Side-chain changes in a minibinder modelled against a clostridial methyltransferase domain

The target was a methyltransferase domain-containing protein from Clostridium, of which the sequence used may represent a single domain. Its binding site comprised a helix, neighbouring strands and adjoining loops.

The target sequence was: MANLLREKKALGVCIKDLDILSELKKEGYEIYLVTESVQEIINFQSSNYNKVYYFLDDYNSISFKKESFDIAILINNNCPMGEKYIKKIYSFLKKEGILYILNFKKENKIEAKKIFDNIKEDSKENILICQK

The starting binder, a helical protein of 94 residues, was: MTKEELVEEIGKLQFEAVKDYQKTGDAEKSFEKAFKKVMKLLKDNGISIEDGLELLMEVRKVFQDSISDEQVREAFGEVQNYLNRNLTEILFQQ

Co-folded model of the target and the binder:
């Protein structure tokens, strides 16, 4: 069987944790990483991970082709949030794509429910799982 | 060239790439040609890679609302992302 996961794409915004990047790498994702910080890219490149595309860009102005990503990851308190921003990320997800909001708060869930039909909580890991 | 003139010129190069892509369907070729022209523009005007990335952000701000056609707007964004990615990679080779 052809490897159907070879084209799996992950959007990471404001990810500062190398463990998250490592987990995405283990799952075979091609990672599109947006950061506003030169130092963060230097730190990530020391990991020698070949499937990462780095974008030094403004978090609020990012624009990707609609339905490009299988998953997207936001971290509460690191990334822009709010209904409008979550709706923007929603547009970048493929059908049945998943947005993970790490360190989520009640406000994030309220905002995400306005946009995503299927929302689950992983209370142990404090992750909101929003399926398009 | 002034900052405003550079922003305008880069925007023109990105639109050229969009039009070329719409004719050929070859995103890699069309976007790479735009990238080479942008690199030459930056070099000719003594613009650092970091400043070039800031110019790209301004290009998005200036032109995003003026693009009414959804397919053109998406392709423009794809060119923008291609340019950003490659400039970012060069920045970290220095």
């Amino acid at each position: 069987m052809a490897n159907l996961l070879r084209e799996k794409k992950a959007l990471g915004v404001c990810i500062k944790d190398l463990d998250i990047l490592s987990e995405l790498k283990k799952e075979g994702y091609e990672i599109y990483l947006v950061t506003e910080s030169v130092q963060e890219i230097i730190n990530f490149q020391s990991s020698n991970y070949n499937k990462v595309y780095y974008f030094l860009d403004d978090y609020n102005s990012i624009s990707f082709k609609k339905e490009s990503f299988d998953i997207a990851i936001l971290i509460n308190n690191n990334c822009p949030m709010g209904e409008k921003y979550i709706k923007k990320i929603y547009s970048f997800l493929k059908k049945e794509g998943i947005l993970y909001i790490l360190n989520f708060k009640k406000e994030n869930k309220i905002e995400a429910k306005k946009i995503f039909d299927n929302i689950k909580e992983d209370s142990k890991e404090n992750i909101l799982i929003c399926q398009k | 060239m002034t900052k405003e003139e550079l922003v305008e010129e880069i925007g023109k190069l990105q639109f050229e790439a969009v039009k070329d892509y719409q004719k050929t369907g070859d995103a890699e070729k069309s976007f790479e040609k735009a990238f080479k022209k942008v690199m030459k523009l930056l070099k000719d005007n003594g613009i650092s890679i970091e400043d070039g990335l800031e110019l790209l952000m301004e290009v998005r701000k200036v032109f995003q609302d003026s693009i009414s056609d959804e397919q053109v707007r998406e392709a423009f964004g794809e060119v923008q992302n291609y340019l950003n990615r490659n400039l970012t990679e060069i920045l970290f080779q220095q």

The site ran from Val38, Ile41 and Ile42 on the target's helix, across the strand from Tyr53 to Leu56, to a largely polar loop between Asp57 and Lys66. The binder faced it with helices 3 and 4. All structures and effects were computed, by comparing predicted interfaces, and none was measured. Each variant was made from, and compared with, the best design at that point, termed the template.

With E74S and N81R included, both in helix 4, the binder was predicted to underperform the template by a wide margin. Binder Asn81 had hydrogen-bonded to the backbone of target Ser63 and rested against Phe64, whereas Glu74 only grazed target Lys65 and Lys66. The variant could not be placed reliably on the target, so neither its contacts nor the responsible mutation could be identified.

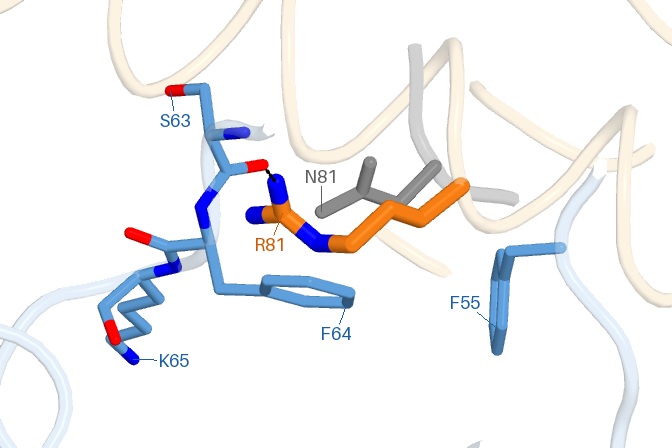
N81R beside target Phe55, Ser63, Phe64 and Lys65, with the old side chain in gray, the new in orange and target residues in blue. The close-ups each come from a single predicted structure, whose polar contacts are dashed; only those that persist from model to model count as bonds in the text.

With L91F introduced into helix 4, the predicted affinity held steady. The phenylalanine lay against target Val38, which the leucine had scarcely reached. This added hydrophobic contact apparently counted for little, and the mutation was not retained.

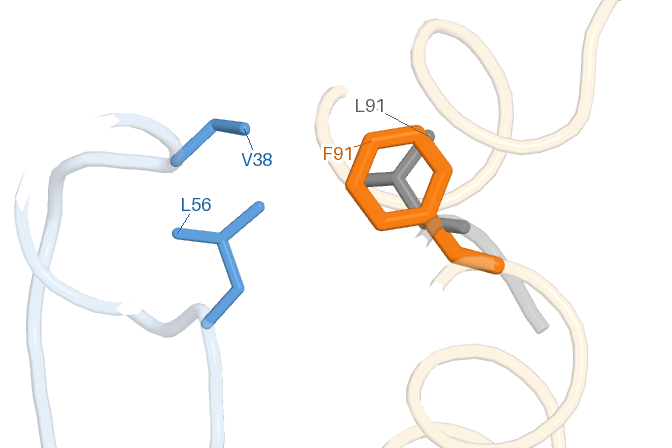
L91F with target Val38 and Leu56.

It seemed that M57L in helix 3 and G77N in helix 4 together left the predicted affinity higher. Leucine lay against target Asp57 as methionine had. Asn77 packed and hydrogen-bonded with target Ser63, which glycine had hardly approached, and binder Arg60 gained a hydrogen bond to target Ser61. An amide suits a serine-rich loop, although neither mutation was tested alone. Both entered the template.

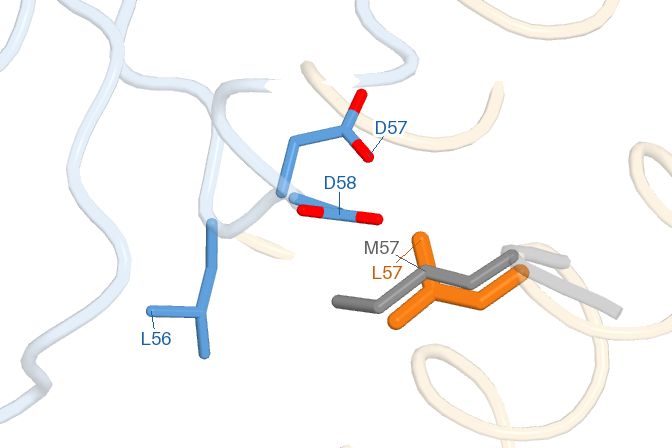
M57L with target Leu56, Asp57 and Asp58.

The effect of F92L, near the end of helix 4, on predicted binding was positive. The phenylalanine had spread over target Val38, Ile41, Ile42 and Gln45, while leucine touched Ile41 alone. The reduced contact did not explain the gain, though a smaller hydrophobic group may sit more easily against the target's helix. Leu92 was carried forward.

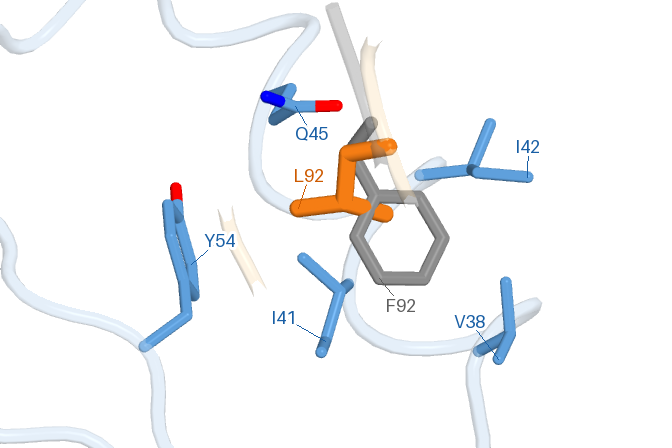
F92L with target Val38, Ile41, Ile42, Gln45 and Tyr54.

When T88W and L91I were both included in helix 4, the binder was expected to fall far behind the template. Thr88 had packed against target Tyr54 and hydrogen-bonded to the Leu56 backbone. Tryptophan covered target Val38, Ile41 and Tyr54 to Leu56 but lacked that bond, Ile91 made no lasting contact, and binder Leu92 lost target Ile41. The bulky indole may have crowded the interface, though its effect was not isolated.

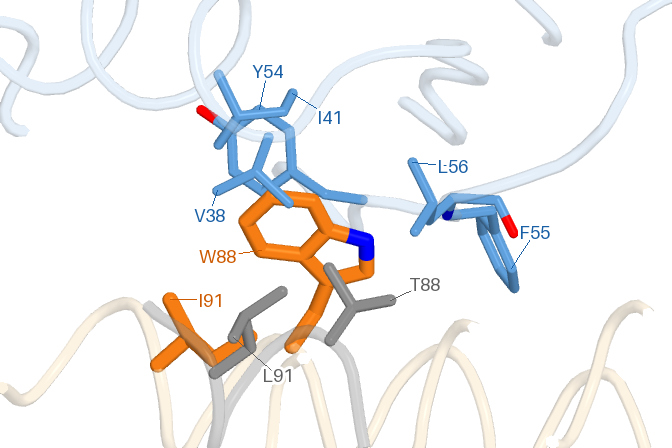
T88W and L91I with target Val38, Ile41, Tyr54, Phe55 and Leu56.

With R60K introduced into helix 3, the computed affinity rose. Lysine kept the arginine's salt bridge to target Asp57 and its hydrogen bonds to Ser61. Elsewhere, binder Glu50 reached target Val38, and Thr88 gained Ile41 and a bond to the Tyr54 backbone, while binder Glu74 and Glu78 withdrew from the target's loop lysines. The benefit may thus have come from a reseating of the binder, and Lys60 joined the template.

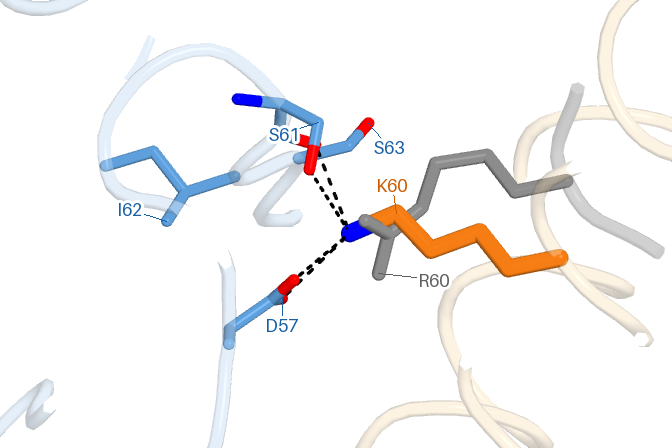
R60K with target Asp57, Ser61, Ile62 and Ser63.

N84S, in helix 4, appeared to leave the predicted affinity lower. Serine preserved the asparagine's hydrogen bond to the backbone of target Leu56 but no longer reached Phe55. Losing that aromatic contact probably accounted for the decline in this setting, and the template kept Asn84.

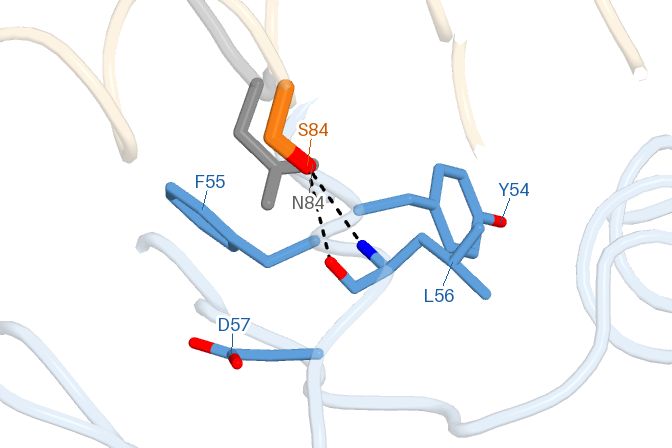
N84S with target Tyr54, Phe55, Leu56 and Asp57.

The modelled effect of T88S, one helical turn further on, was neutral. Serine retained the packing and backbone hydrogen bond with target Tyr54 but gave up Ile41 and Phe55, while binder Leu91 picked up Ile41. The threonine's methyl group thus seemed dispensable when the hydroxyl remained. The template was unchanged.

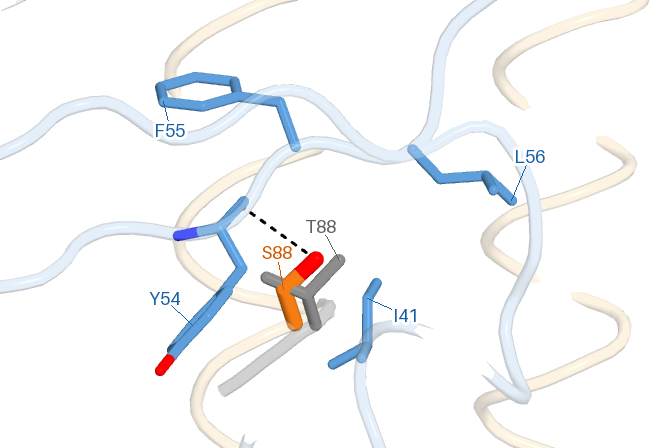
T88S with target Ile41, Tyr54, Phe55 and Leu56.

Carrying N81R and L92A in helix 4, the binder was predicted to underperform the template. Arginine reproduced the asparagine's contacts with target Phe55, Phe64 and the Ser63 backbone, so it could be accommodated here. Alanine largely surrendered the leucine's packing on target Ile41 and Tyr54, and binder Glu70 lost its salt bridge to target Lys66. Too small a group at position 92 was a plausible cause, though Arg81 could not be excluded.

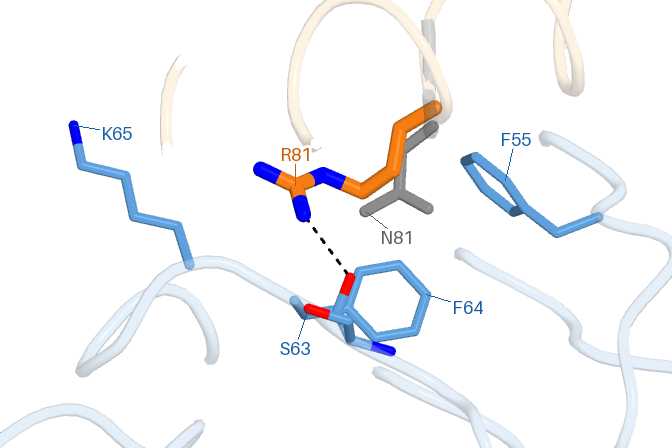
N81R with target Phe55, Ser63, Phe64 and Lys65.

With L57K in helix 3 and N84F in helix 4 introduced, the predicted affinity fell sharply. Lysine touched target Leu56 and Asp57 as leucine had, forming no salt bridge. Phe84 lay against target Leu56 but could not hydrogen-bond to its backbone, and lost Phe55. Binder Lys60 also loosened its hold on target Ser61. An unsatisfied backbone group may have been costly, but the two mutations were not separated.

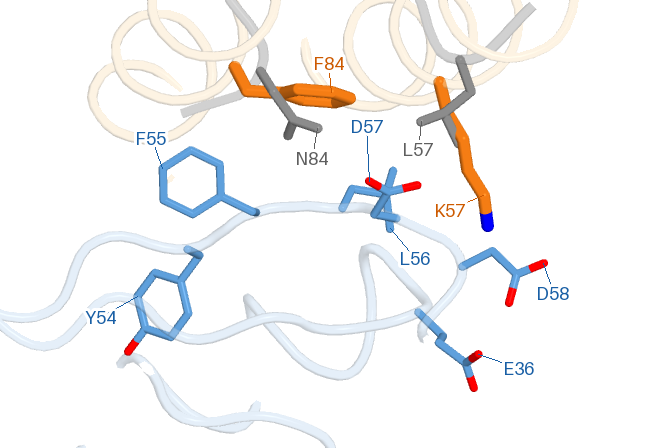
L57K and N84F with target Phe55, Leu56, Asp57 and Asp58.

It seemed that K19E left the computed affinity where it was. The position lay in helix 1, and neither side chain made lasting contact with the target, which presumably explained why reversing the charge mattered so little. The template retained Lys19.

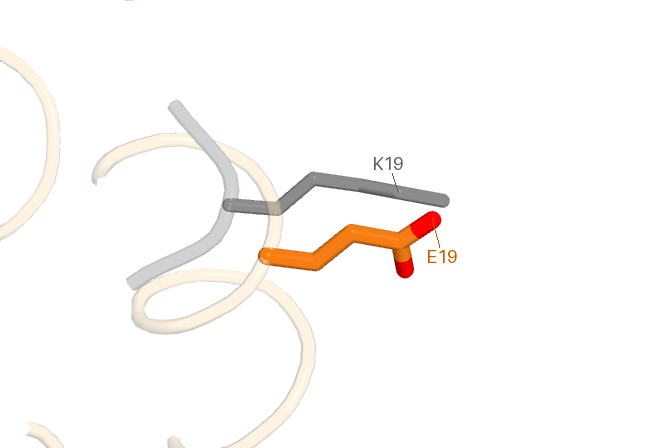
K19E, with no target residue near enough to be drawn.

The combined effect of E50L in helix 3 and N84V and R85L in helix 4 on predicted binding was negative. Leu50 kept the contact with target Val38, and Leu85 those with Tyr53 and Phe55. Val84 packed against target Phe55 and Leu56 but had no polar group to bond with the backbone. Binder Asn81 also lost target Phe64. Greater hydrophobicity apparently did not compensate, although no single mutation could be blamed.

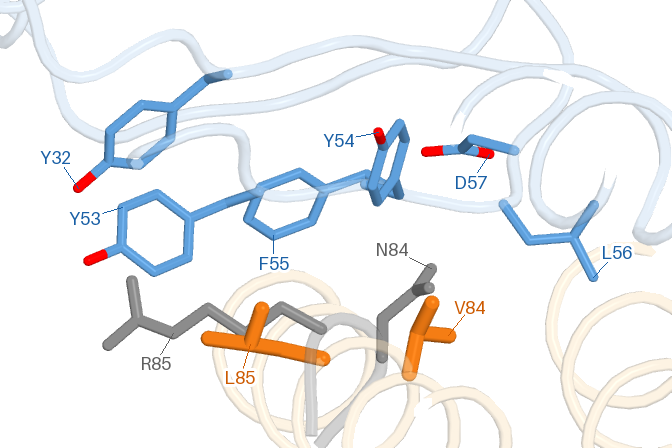
R85L and N84V with target Tyr53, Tyr54, Phe55 and Leu56.

As long as E50R, R85S and L92M were present together, the binder was expected to trail the template. Arg50 still touched target Val38, and Met92 matched leucine against Ile41 and Tyr54. Ser85, however, kept target Phe55 while losing Tyr53, and binder Thr88 lost its bond to the Tyr54 backbone. Arginine's long chain may suit these aromatic rings better, though this variant did not isolate it.

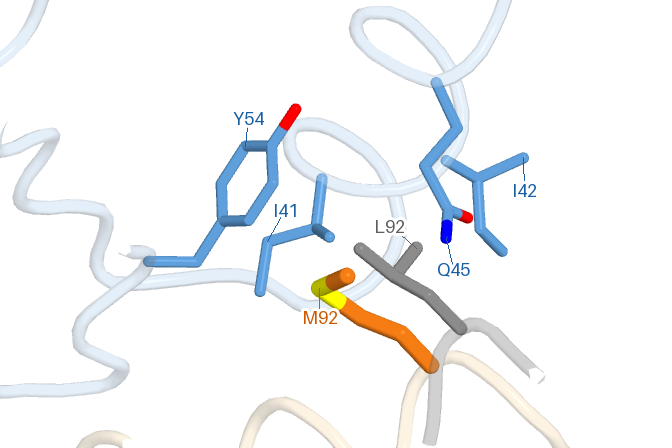
L92M with target Ile41, Ile42, Gln45 and Tyr54.

With E32D in helix 2 and N84S and T88S in helix 4 introduced, the predicted affinity increased. Position 32 stayed clear of the target. The serines kept the backbone hydrogen bonds to target Leu56 and Tyr54, and this time Ser84 also reached Phe55. Binder Leu53 and Leu91 gained target Val38 and Ile41, respectively. Since N84S alone had been unfavourable and T88S neutral, shortening both may have let the helix settle closer, although Asp32 could have contributed. All three entered the template.

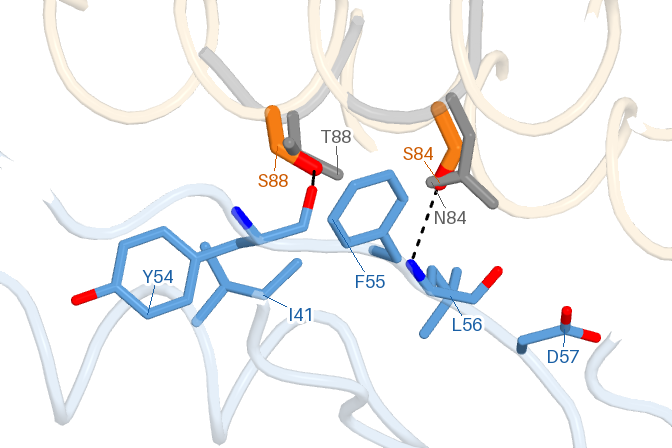
T88S and N84S with target Ile41, Tyr54, Phe55 and Leu56.

Together, L53F and E54Q in helix 3 and S84K in helix 4 appeared to leave the predicted affinity far lower. In the template, Leu53 packed against target Val38 and Leu56, Glu54 only brushed them, and Ser84 bonded to the Leu56 backbone. No trustworthy binding arrangement emerged for the variant, so crowding by the larger residues at positions 53 and 84 remained a conjecture.

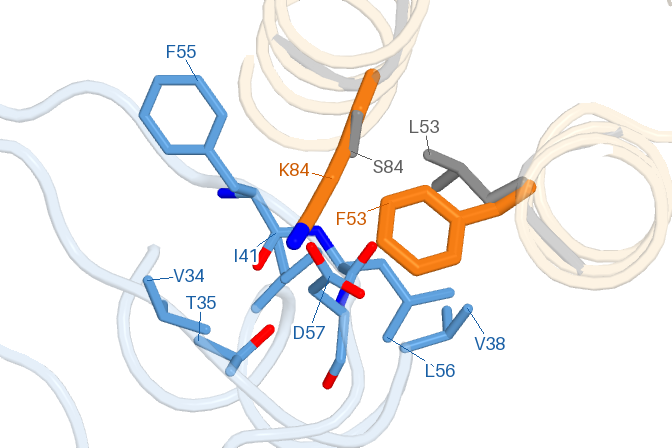
L53F and S84K laid onto the template's pose, with target Val38, Ile41, Phe55 and Leu56.

The joint effect of Q80F and I90V, both in helix 4, on modelled binding was positive. Gln80 had made no persistent contact, whereas the phenylalanine lay against target Asp57, beside the binder's salt bridge. Position 90 stayed off the interface with either residue. The new ring contact was therefore the likelier source of the gain, and both mutations were carried forward.

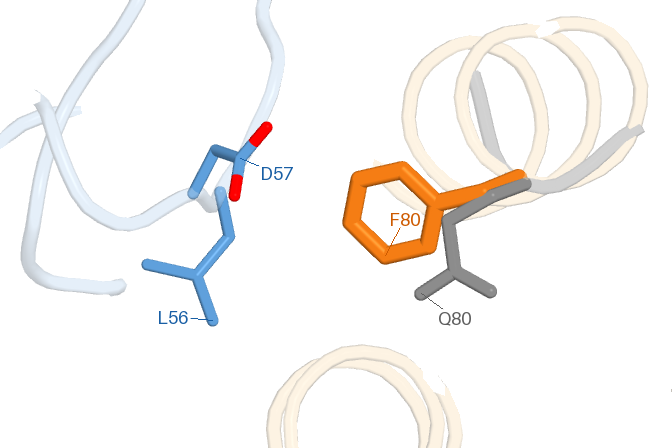
Q80F with target Leu56 and Asp57.

With E50D in helix 3 and F80L in helix 4 included, the binder was predicted to do less well than the template. Aspartate still touched target Val38, but Leu80 no longer held Asp57, and binder Ser84 lost target Phe55. This was consistent with position 80 needing the reach of a ring, although E50D may have shared in the decline.

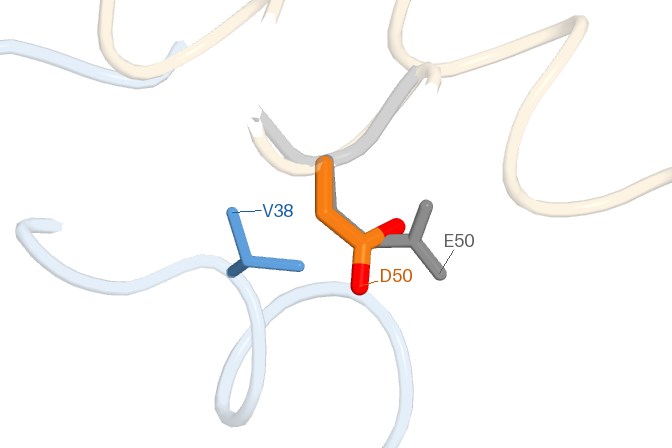
E50D with target Val38.

With Q64M introduced into helix 3, the expected affinity was essentially unchanged. Glutamine had only grazed target Ser61, and methionine made no stable contact. Binder Asn77 lost its hydrogen bond to target Ser63 without evident cost, suggesting that this bond was not decisive. The mutation was not adopted.

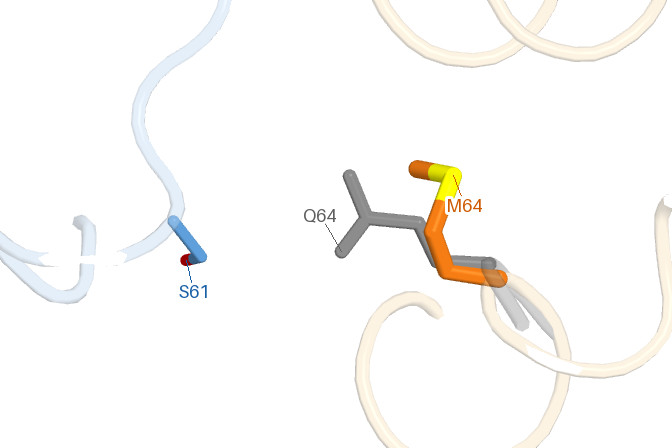
Q64M with target Ser61.

The best design overall carried E32D, M57L, R60K, G77N, Q80F, N84S, T88S, I90V and F92L. It was predicted to bind far better than the starting binder, with a confidently modelled interface.

Its sequence was: MTKEELVEEIGKLQFEAVKDYQKTGDAEKSFDKAFKKVMKLLKDNGISIEDGLELLLEVKKVFQDSISDEQVREAFNEVFNYLSRNLSEVLLQQ

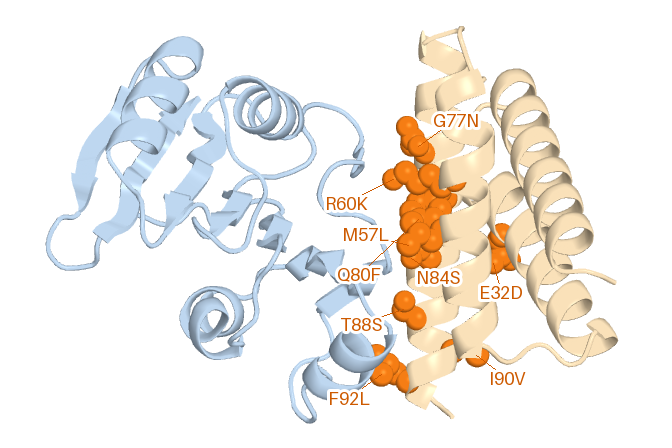
The final complex, with the target in pale blue, the binder in pale orange and side chains that differ from the start as orange spheres.

Taken together, the predictions favoured a binder whose helix 4 lay along the target's strand, with small hydrogen-bonding side chains at positions 84 and 88 meeting the Leu56 and Tyr54 backbones. Serine served best when placed at both. Around this centre, binder Asn81 and Arg85 covered the target's aromatic residues, while leucines at 53, 91 and 92 met its hydrophobic helix. At position 92, leucine was preferred to phenylalanine, and alanine was probably too small. Towards the loop, the predictions favoured lysine at 60 to pair with target Asp57, and combinations containing Leu57 beside that aspartate, Phe80 against it and Asn77 at target Ser63.

The models argued against bulky or purely hydrophobic residues at 84, tryptophan at 88 and shortening of the side chains at 80 and 85, although each was examined only alongside other mutations. Extra contact alone was no assurance of higher predicted affinity, and this target appeared to prefer a close fit that preserved the hydrogen bonds to its strand.